An antibody Fv modelled against a Flavobacteriales ABC transporter permease

The surface covered by the binder consisted mostly of loops and short stretches of strand, with a hydrophobic patch lying beside a run of acidic residues. It belonged to an ABC transporter permease from Flavobacteriales, of which the sequence may represent a single domain. All structures and outcomes were computed, and none was confirmed by experiment.

Target sequence: MGRSSRSIAIQNYLPHRDPMLMVDIISEISNEAVSTTFLIEEDNIFVSKGELQEVALIENAAQTCAAIVGQSFFFDENDNERENVRVLGFISSIKRVSIKRLPKVGEEIVTKGILVSKVDSGETVICVMQVSTLLGDIEIMNAELNLFLQKQ

Starting Fv: VH: QVHLVQSGSELKKPGASVKVSCKASGYTFTHHAMKWVRQAPGQGLEWMGWINTFNGEPAYAQGFTGRFVFSLDTSVDTAFLEISSLKTEDTGIYYCATNLRYTYIDGKLIRQYTEVWGRGTLVTVSS VL: QSVLTQPPSASGTPGQSVNISCSGSSSIFGTYLVYWYQQLPGTAPKLLIYRVNTRASGVPDRFSGSKSDTSASLAISGLRSEDEADYYCATLDIDLYTTLFGGGTKLTVL

Here is the predicted structure of the unmutated complex.
């Protein structure tokens, strides 16, 4: 059984400074693809009735995808972390989303993002991402996200 | 540094009420749930439940769904435990705790999994 | 209510290894997250191990955790006198979406 979320207006997307972290581990990353893991724990503020809610799945997907485009902001050419770098990122639109089920407490999700296109103007990056979230081998969510990232 | 500072010891008579506070500092309060744990004298730890610090929704463990109320004041990053109609078996140490899977220090993300506990508030209920 | 069972006590000598067990039903341990806590006398509990076998920040590598279908174990190698404490396991009860604590094990270092 699948679920679809409503379009989210950009003004309702919340991340300012110091976003709520919805990613545990970046397990793989390249210039065009990324994979993350996230364990659903009972005290996560987006857990309700033992399930991680849709808004957190979408945020997990956005944070996963933002890692691809944020790499050059956070690391120099020698893979050393730059100091005092801050990036504000948010979902500018959701072109499509399908959520087949919500993950439960105790489950670990794997989220995979693929960069479809990117426009980099130096201070801002706009990108289109395809993203899929899995429990084991089963896809529970897929989406196409437009992300807006801005160096601060 | 992350701190949970709890209010001082309380001595109460049966039938009274008590409100224990837990003031958080050093992290973003609304990002991490606040847990409450009871330890009766000479006994083990007993899970009481938690409160969602983002929306204020409490979840109570079995046995704590009546006289026990969790609440917040997010303007001062403080969680509260109120116990009404106190009984002598409510005597014990009440801990607040939070699990920090990450923190922000001067805007920099620090990914260290820690759990921070208050020192506990002794509540004694005696005739 | 589900129950986590720990031996009430354990002991060892400095330099030894000791295991502290935590037993429960397969419905508790099959997919559940497992945590271990240390409580020194007169202090608040301290998280040692989360997610079965991952050490919390600042916890020495001589502490380790493992799990089977019906039990979890905390291993302490190179035992030291400062390890004398009460040790609690904890896990999520998936049926109630709440945490359970074991009864605790008092470790004595002789």
């Amino acid at each position: 059984m699948g679920r679809s979320s409503r379009s989210i207006a950009i003004q309702n997307y919340l991340p300012h400074r110091d976003p709520m972290l919805m990613v545990d581990i970046i397990s793989e990353i390249s210039n065009e693809a990324v994979s993350t893991t996230f364990l659903i724990e009972e005290d996560n503020i987006f857990v309700s009735k033992g399930e991680l809610q849709e808004v957190a799945l979408i945020e997990n997907a956005a944070q996963t995808c933002a890692a691809i485009v944020g790499q050059s902001f956070f690391f120099d050419e020698n893979d050393n972390e730059r100091e005092n770098v801050r990036v504000l990122g948010f979902i500018s639109s959701i072109k499509r989303v399908s959520i087949k089920r919500l993950p439960k407490v105790g489950e670990e999700i794997v989220t995979k993002g693929i960069l479809v296109s990117k426009v980099d103007s130096g201070e801002t990056v706009i990108c289109v991402m395809q993203v899929s979230t899995l429990l084991g081998d089963i896809e529970i969510m897929n989406a196409e996200l437009n992300l807006f990232l801005q160096k601060q | 540094q992350v701190h949970l500072v709890q209010s001082g010891s309380e001595l109460k008579k049966p039938g009274a009420s008590v409100k224990v506070s837990c003031k958080a500092s050093g992290y973003t309060f609304t990002h991490h749930a606040m847990k409450w744990v009871r330890q009766a004298p000479g006994q083990g730890l007993e899970w009481m439940g938690w409160i969602n610090t983002f929306n204020g929704e409490p979840a109570y463990a079995q046995g704590f769904t009546g006289r026990f109320v969790f609440s917040l004041d997010t303007s001062v990053d403080t969680a509260f435990l109120e116990i009404s109609s106190l009984k002598t078996e409510d005597t014990g140490i009440y801990y607040c705790a939070t699990n920090l899977r990450y923190t922000y220090i001067d805007g920099k993300l620090i990914r260290q999994y820690t759990e921070v506990w208050g020192r506990g508030t002794l509540v004694t209920v005696s005739s | 209510q589900s129950v986590l069972t720990q031996p009430p006590s354990a002991s060892g000598t400095p330099g030894q290894s000791v295991n502290i067990s935590c037993s429960g039903s397969s419905s508790i341990f099959g997919t559940y997250l497992v945590y271990w806590y240390q409580q020194l006398p007169g202090t608040a509990p301290k998280l040692l191990i989360y997610r079965v076998n991952t050490r919390a920040s600042g916890v020495p590598d001589r502490f380790s955790g493992s799990k089977s279908d019906t039990s979890a174990s905390l291993a302490i190698s190179g035992l030291r006198s400062e390890d004398e404490a009460d040790y609690y396991c904890a896990t999520l009860d998936i049926d109630l979406y709440t945490t359970l604590f074991g009864g605790g094990t008092k470790l004595t270092v002789l």

Binder residues are marked HC (heavy chain) or LC (light chain), and unmarked residues are the target's. Numbering is sequential along each chain. In the starting model, the HC loops covered D18 to L21 and reached D43 and I45, while the LC lay over L39, E41, E42 and V105. Each variant was made from the running best, and only improvements were carried forward.

Binding to the target under LC L92→T was predicted to improve. In CDR-L3, the leucine had rested against E42 and V105, whereas the smaller, polar threonine kept only E42. The contacts did not explain the gain, but the variant became the running best.

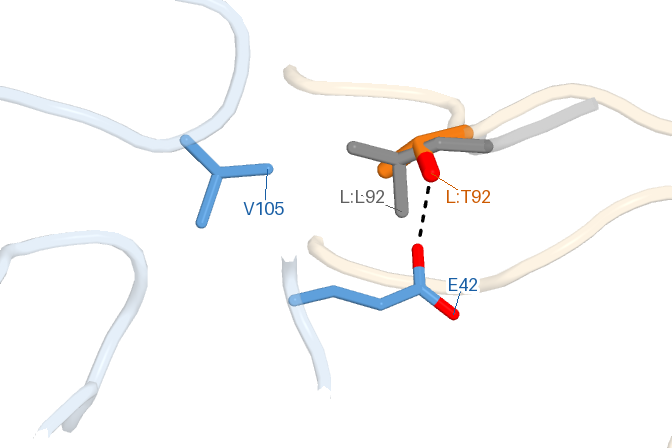
LC L92→T beside target E42 and V105, with the old side chain gray, the new one orange and the target's residues blue. Each close-up shows one of several predicted models, with close polar atoms joined by dashes; some don't hold up in repeat predictions, and the text doesn't count them.

Versus the running best, HC N52→R/Y102→L was predicted to bind far worse. HC N52 in CDR-H2 had hydrogen-bonded to the I45 backbone, and HC Y102 in CDR-H3 to that of L21 while covering M20 and L21. The variant could not be placed reliably on the target, and either replacement might have been responsible.

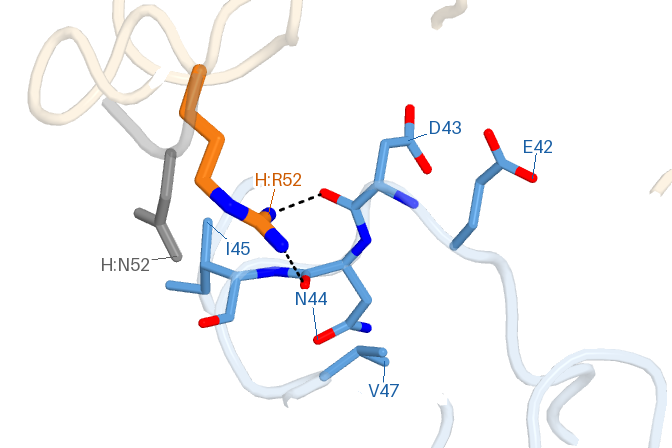
HC N52→R with target E42, D43, N44, I45 and V47.

As for HC G107→F/LC L33→I, predicted binding ended up far weaker, with no dependable pose. The CDR-H3 glycine had only grazed D18, while the CDR-L1 leucine had fitted against L39, E41 and G106. Altered branching may have spoiled that fit, or the new ring may have disturbed CDR-H3.

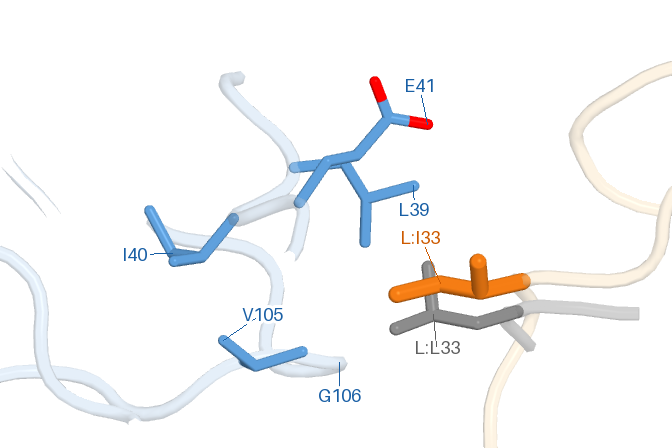
LC L33→I with target L39, I40, E41, V105 and G106.

Predicted binding under HC F54→D/Y104→H was impaired. Aspartate in CDR-H2 retained I45 but gave up M20, a nonpolar partner poorly suited to a carboxylate. Histidine in CDR-H3 merely brushed D18, where tyrosine had lain against D18 and P19 and bonded to the P19 backbone. HC H31 gained contact with D18, but HC Y102 lost its bond to L21.

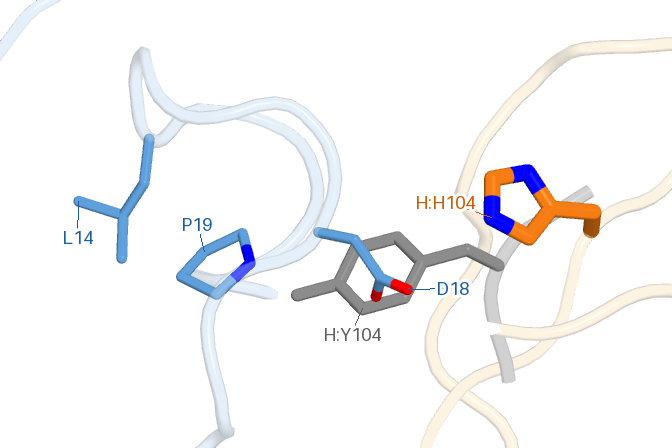
HC Y104→H with target L14, D18 and P19.

Against the running best, HC N52→W/LC T99→Y was expected to bind far worse. Large aromatics replaced small polar residues that had hydrogen-bonded to the I45 backbone and, from CDR-L3, to E42. Crowding was plausible, but no trustworthy complex emerged to show it.

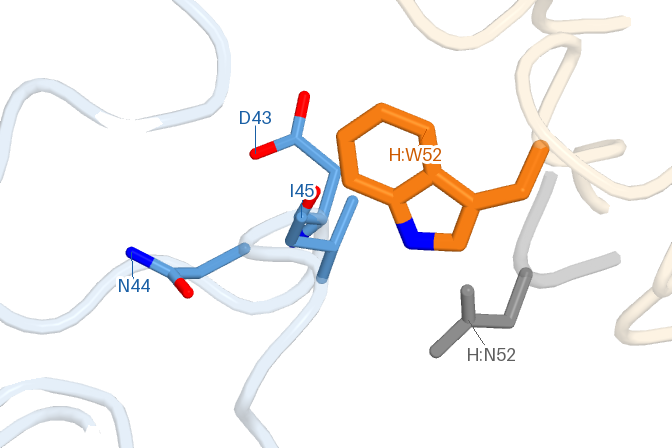
HC N52→W with target D43, N44 and I45.

With HC D106→E/R111→G in CDR-H3, the binder ended up far weaker in prediction and lacked a settled pose. The aspartate had scarcely reached R86, but the arginine had lain along L21 and D24 and bonded to the backbone of V23 and D24. Removing that long hydrogen-bond donor seemed the likelier cause, although it was not tested alone.

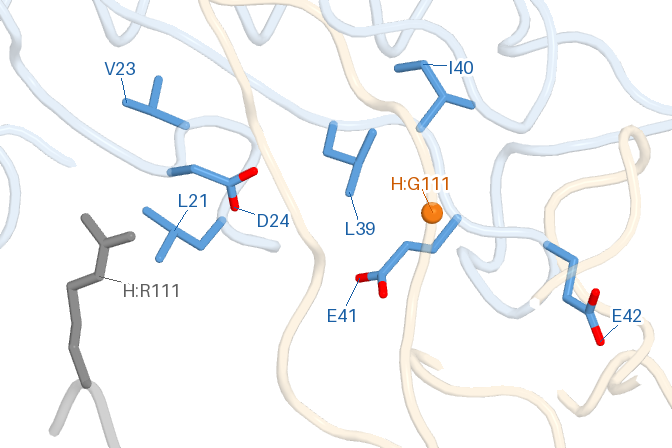
HC R111→G, with the variant laid onto the earlier design's pose, beside target L21, V23, D24 and L39 to E42.

Modelled binding under HC H31→M/Y102→M was impaired. The CDR-H1 histidine had pressed on M20 and the tyrosine on M20 and L21, but the flexible methionines made only glancing contacts, and the bond to L21 disappeared. The pose shifted, bringing LC Y97 onto V105 while HC F54 left M20 and HC Y104 lost its hold on D18 and its bond to P19.

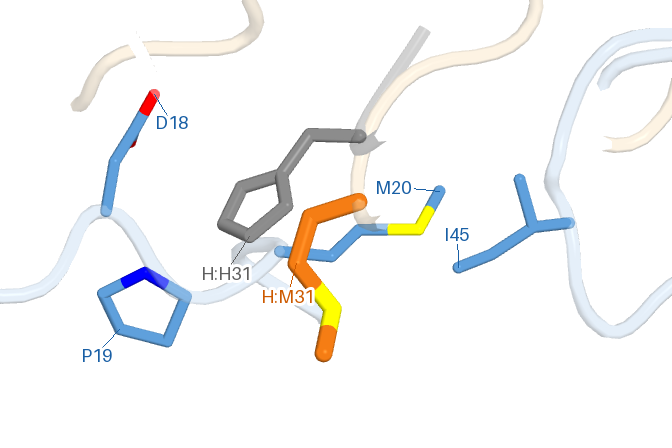
HC H31→M with target D18, P19, M20 and I45.

Compared with the running best, HC H32→Y/Y102→F was predicted to bind worse. The new CDR-H1 tyrosine bonded to the P19 backbone, where histidine had only skimmed I45, but the phenylalanine held no stable contact with M20 or L21. HC R101 also traded its salt bridge with D43 for one with D24. The new polar contacts apparently did not offset the losses.

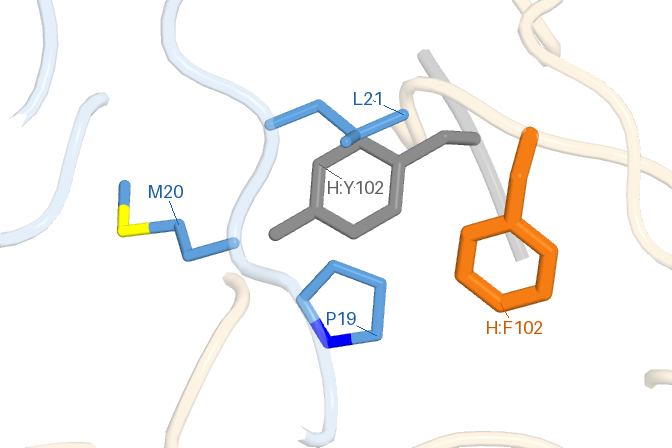
HC Y102→F with target P19, M20 and L21.

As for HC G107→E, the binder was expected to bind about as well as before. Glutamate, like glycine, only grazed D18, suggesting that this peripheral position could accept a polar side chain without profiting from it.

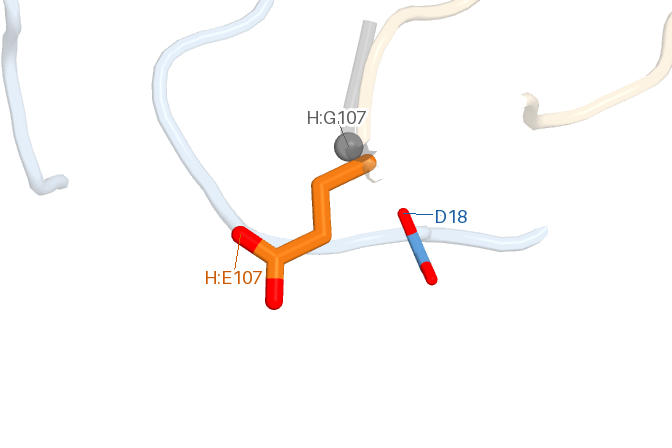
HC G107→E beside target D18.

Binding under HC L109→Q was predicted to suffer. The CDR-H3 leucine had sat against L21, whereas glutamine made only faint contacts from Q11 to L21. HC Y102 also lost M20 and its bond to L21, and HC W50 lost D43. A nonpolar side chain here probably both covered L21 and steadied the loop.

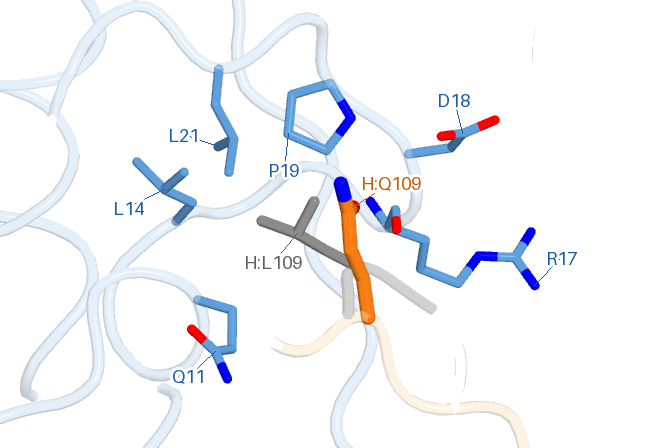
HC L109→Q with target Q11, L14, R17, D18, P19 and L21.

Versus the running best, HC W50→Y/LC Y97→L was modelled as binding about equally well. The smaller CDR-H2 ring kept E42 but released D43, and leucine in CDR-L3 lay against K49 and G50 as tyrosine had. Both positions appeared to allow some latitude.

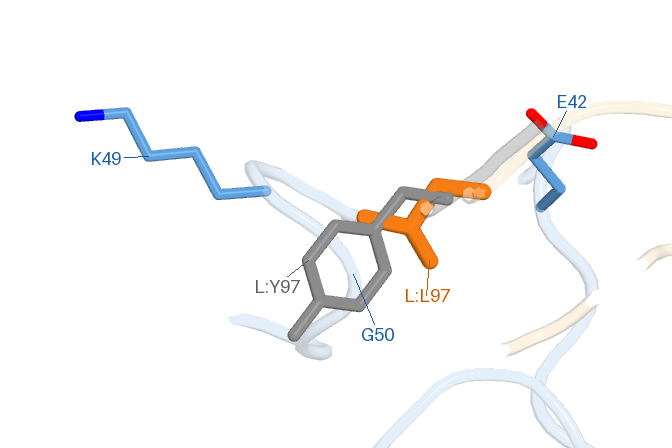
LC Y97→L with target E42, K49 and G50.

With HC Y113→W/LC Y32→P, the binder ended up with better predicted binding. Tryptophan in CDR-H3 gave up the tyrosine's hydrogen bond to E41 and found no regular partner. Proline in CDR-L1 settled against L39, where tyrosine had made no lasting contact, and LC Y97 moved from K49 to V105. The added nonpolar contact may have helped, though neither replacement was isolated. Both entered the running best.

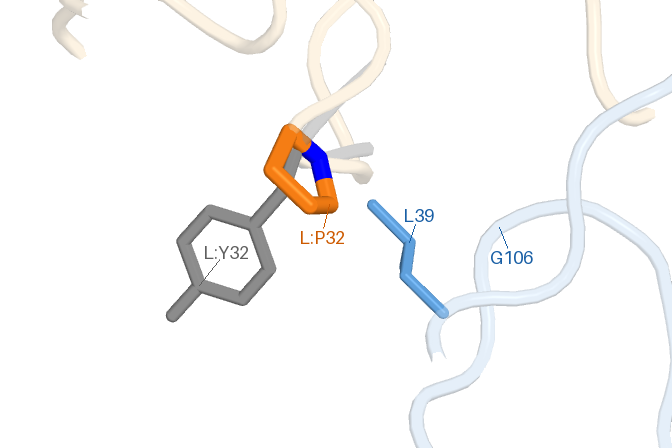
LC Y32→P with target L39 and G106.

Predicted binding under HC I110→L/LC T92→F was improved. Neither residue at HC 110 in CDR-H3 engaged the target, while phenylalanine lay against E42 and V105, which threonine by then only brushed. Nearby, HC N99 gained a hydrogen bond to D43, HC R101 lost its salt bridge there, and LC Y35 switched from E41 to E42. The ring may have filled this site better, but an indirect effect of the leucine remained possible. Both replacements were carried forward.

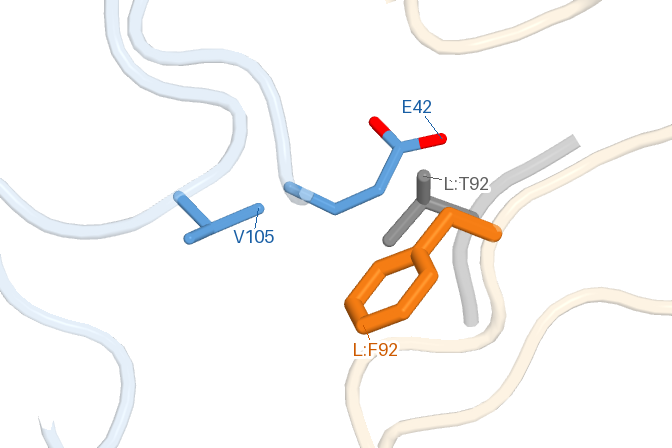
LC T92→F with target E42 and V105.

Relative to the running best, HC Y102→R/LC Y97→F was expected to bind worse. Arginine scarcely met L21 and reproduced neither the tyrosine's nonpolar contacts nor its backbone bond. Phenylalanine lay against K49 and G50 but lacked the hydrogen bond that LC Y97 had formed with the G50 backbone. HC N99 also let go of D43.

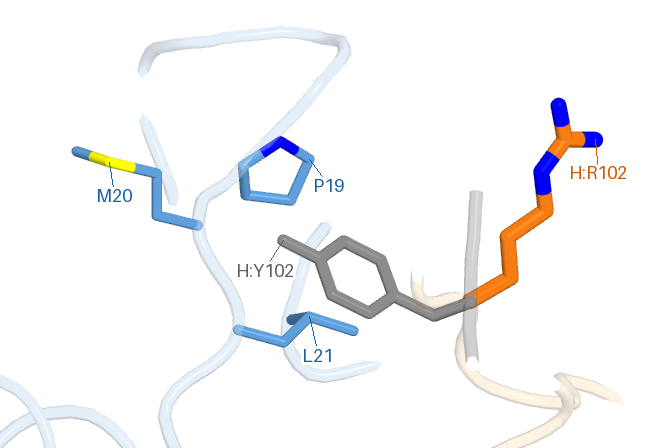
HC Y102→R with target P19, M20 and L21.

As for LC Y35→V, predicted binding ended up about as before. Valine at this CDR-L1 position lost the hydrogen bond to E42 and made no substitute contact, so that bond appeared dispensable.

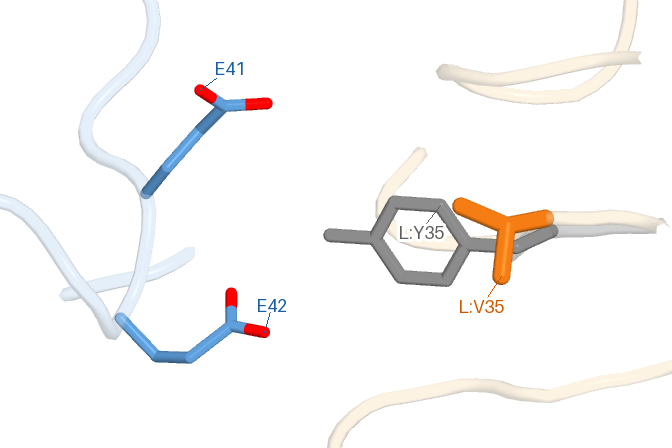
LC Y35→V with target E41 and E42.

Binding under HC Y102→F alone was predicted to be impaired. Although only a hydroxyl was removed, both the bond to the L21 backbone and the contacts with M20 and L21 vanished. The pose shifted, and HC Y104 came away from P19. The hydroxyl probably fixed the ring on the hydrophobic patch, consistent with the poorer results of variants carrying leucine, methionine or arginine here.

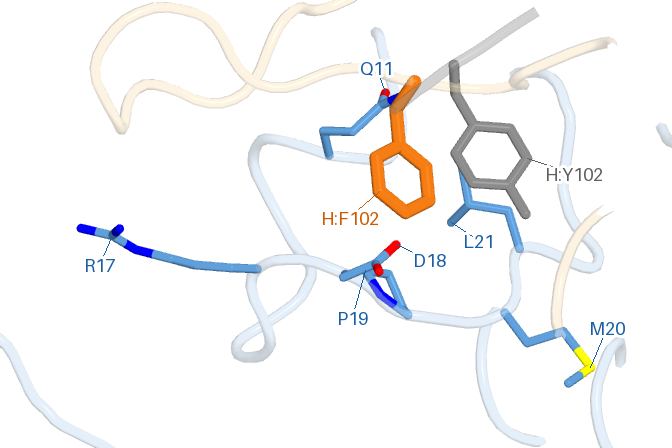
HC Y102→F with target Q11 and R17 to L21.

Versus the running best, HC T53→W/G107→L was predicted to bind far worse. The old residues had lightly touched I45 from CDR-H2, and D18 and R86 from CDR-H3, but neither replacement held a contact. The binder shifted, separating HC F54 from M20 and loosening HC K35 and HC N99 from D43, despite a new HC R101 salt bridge there. Since glutamate had been tolerated at HC 107, the mere presence of a side chain there was an unlikely cause.

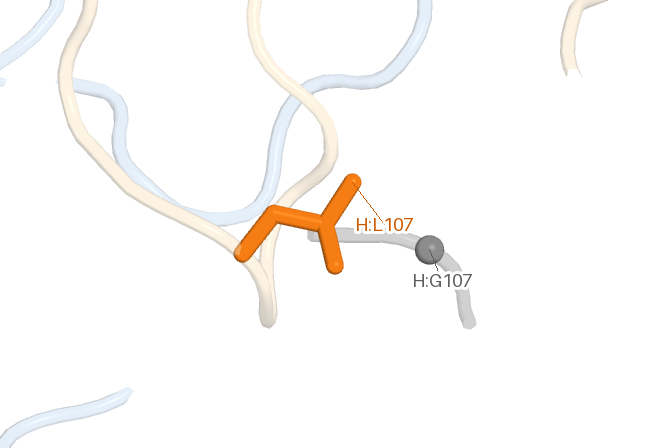
HC G107→L, with the old binder laid onto the new pose and no target residue close enough to be drawn.

The best design overall combined HC I110→L/Y113→W with LC Y32→P/L92→F. It had a confidently modelled interface, in which HC W113 now rested on D24, and was predicted to bind far better than the starting Fv.

Final Fv: VH: QVHLVQSGSELKKPGASVKVSCKASGYTFTHHAMKWVRQAPGQGLEWMGWINTFNGEPAYAQGFTGRFVFSLDTSVDTAFLEISSLKTEDTGIYYCATNLRYTYIDGKLLRQWTEVWGRGTLVTVSS VL: QSVLTQPPSASGTPGQSVNISCSGSSSIFGTPLVYWYQQLPGTAPKLLIYRVNTRASGVPDRFSGSKSDTSASLAISGLRSEDEADYYCATFDIDLYTTLFGGGTKLTVL

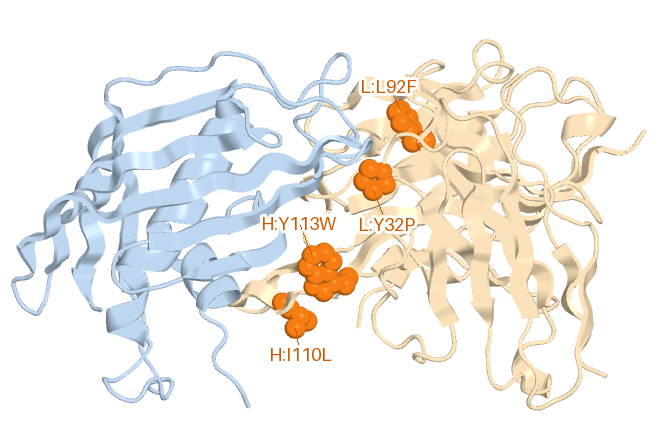
The whole final complex, with the target pale blue, the binder pale orange and side chains that differ from the start as orange spheres.

On the D18 to L21 loop, the predictions favored side chains that combined nonpolar cover with backbone hydrogen bonding. Single replacements supported tyrosine at HC 102 and leucine at HC 109. Paired replacements gave weaker support for keeping HC Y104 on P19, HC F54 across M20 and I45, HC N52 at the I45 backbone and HC R111 at the D24 backbone. The acidic residues were met by positive or hydrogen-bonding partners, with HC K35 and HC N99 at D43 and HC R101 and LC R51 at E41. Around L39 and V105, the favored design offered the nonpolar surfaces of LC P32, LC L33 and LC F92.

LC 35, and probably HC 50 and LC 97, allowed some freedom. The predictions argued against removing the HC Y102 hydroxyl or making HC 109 polar and, less certainly, against large side chains at HC 52 or HC 53 and bulky hydrophobic ones at HC 107.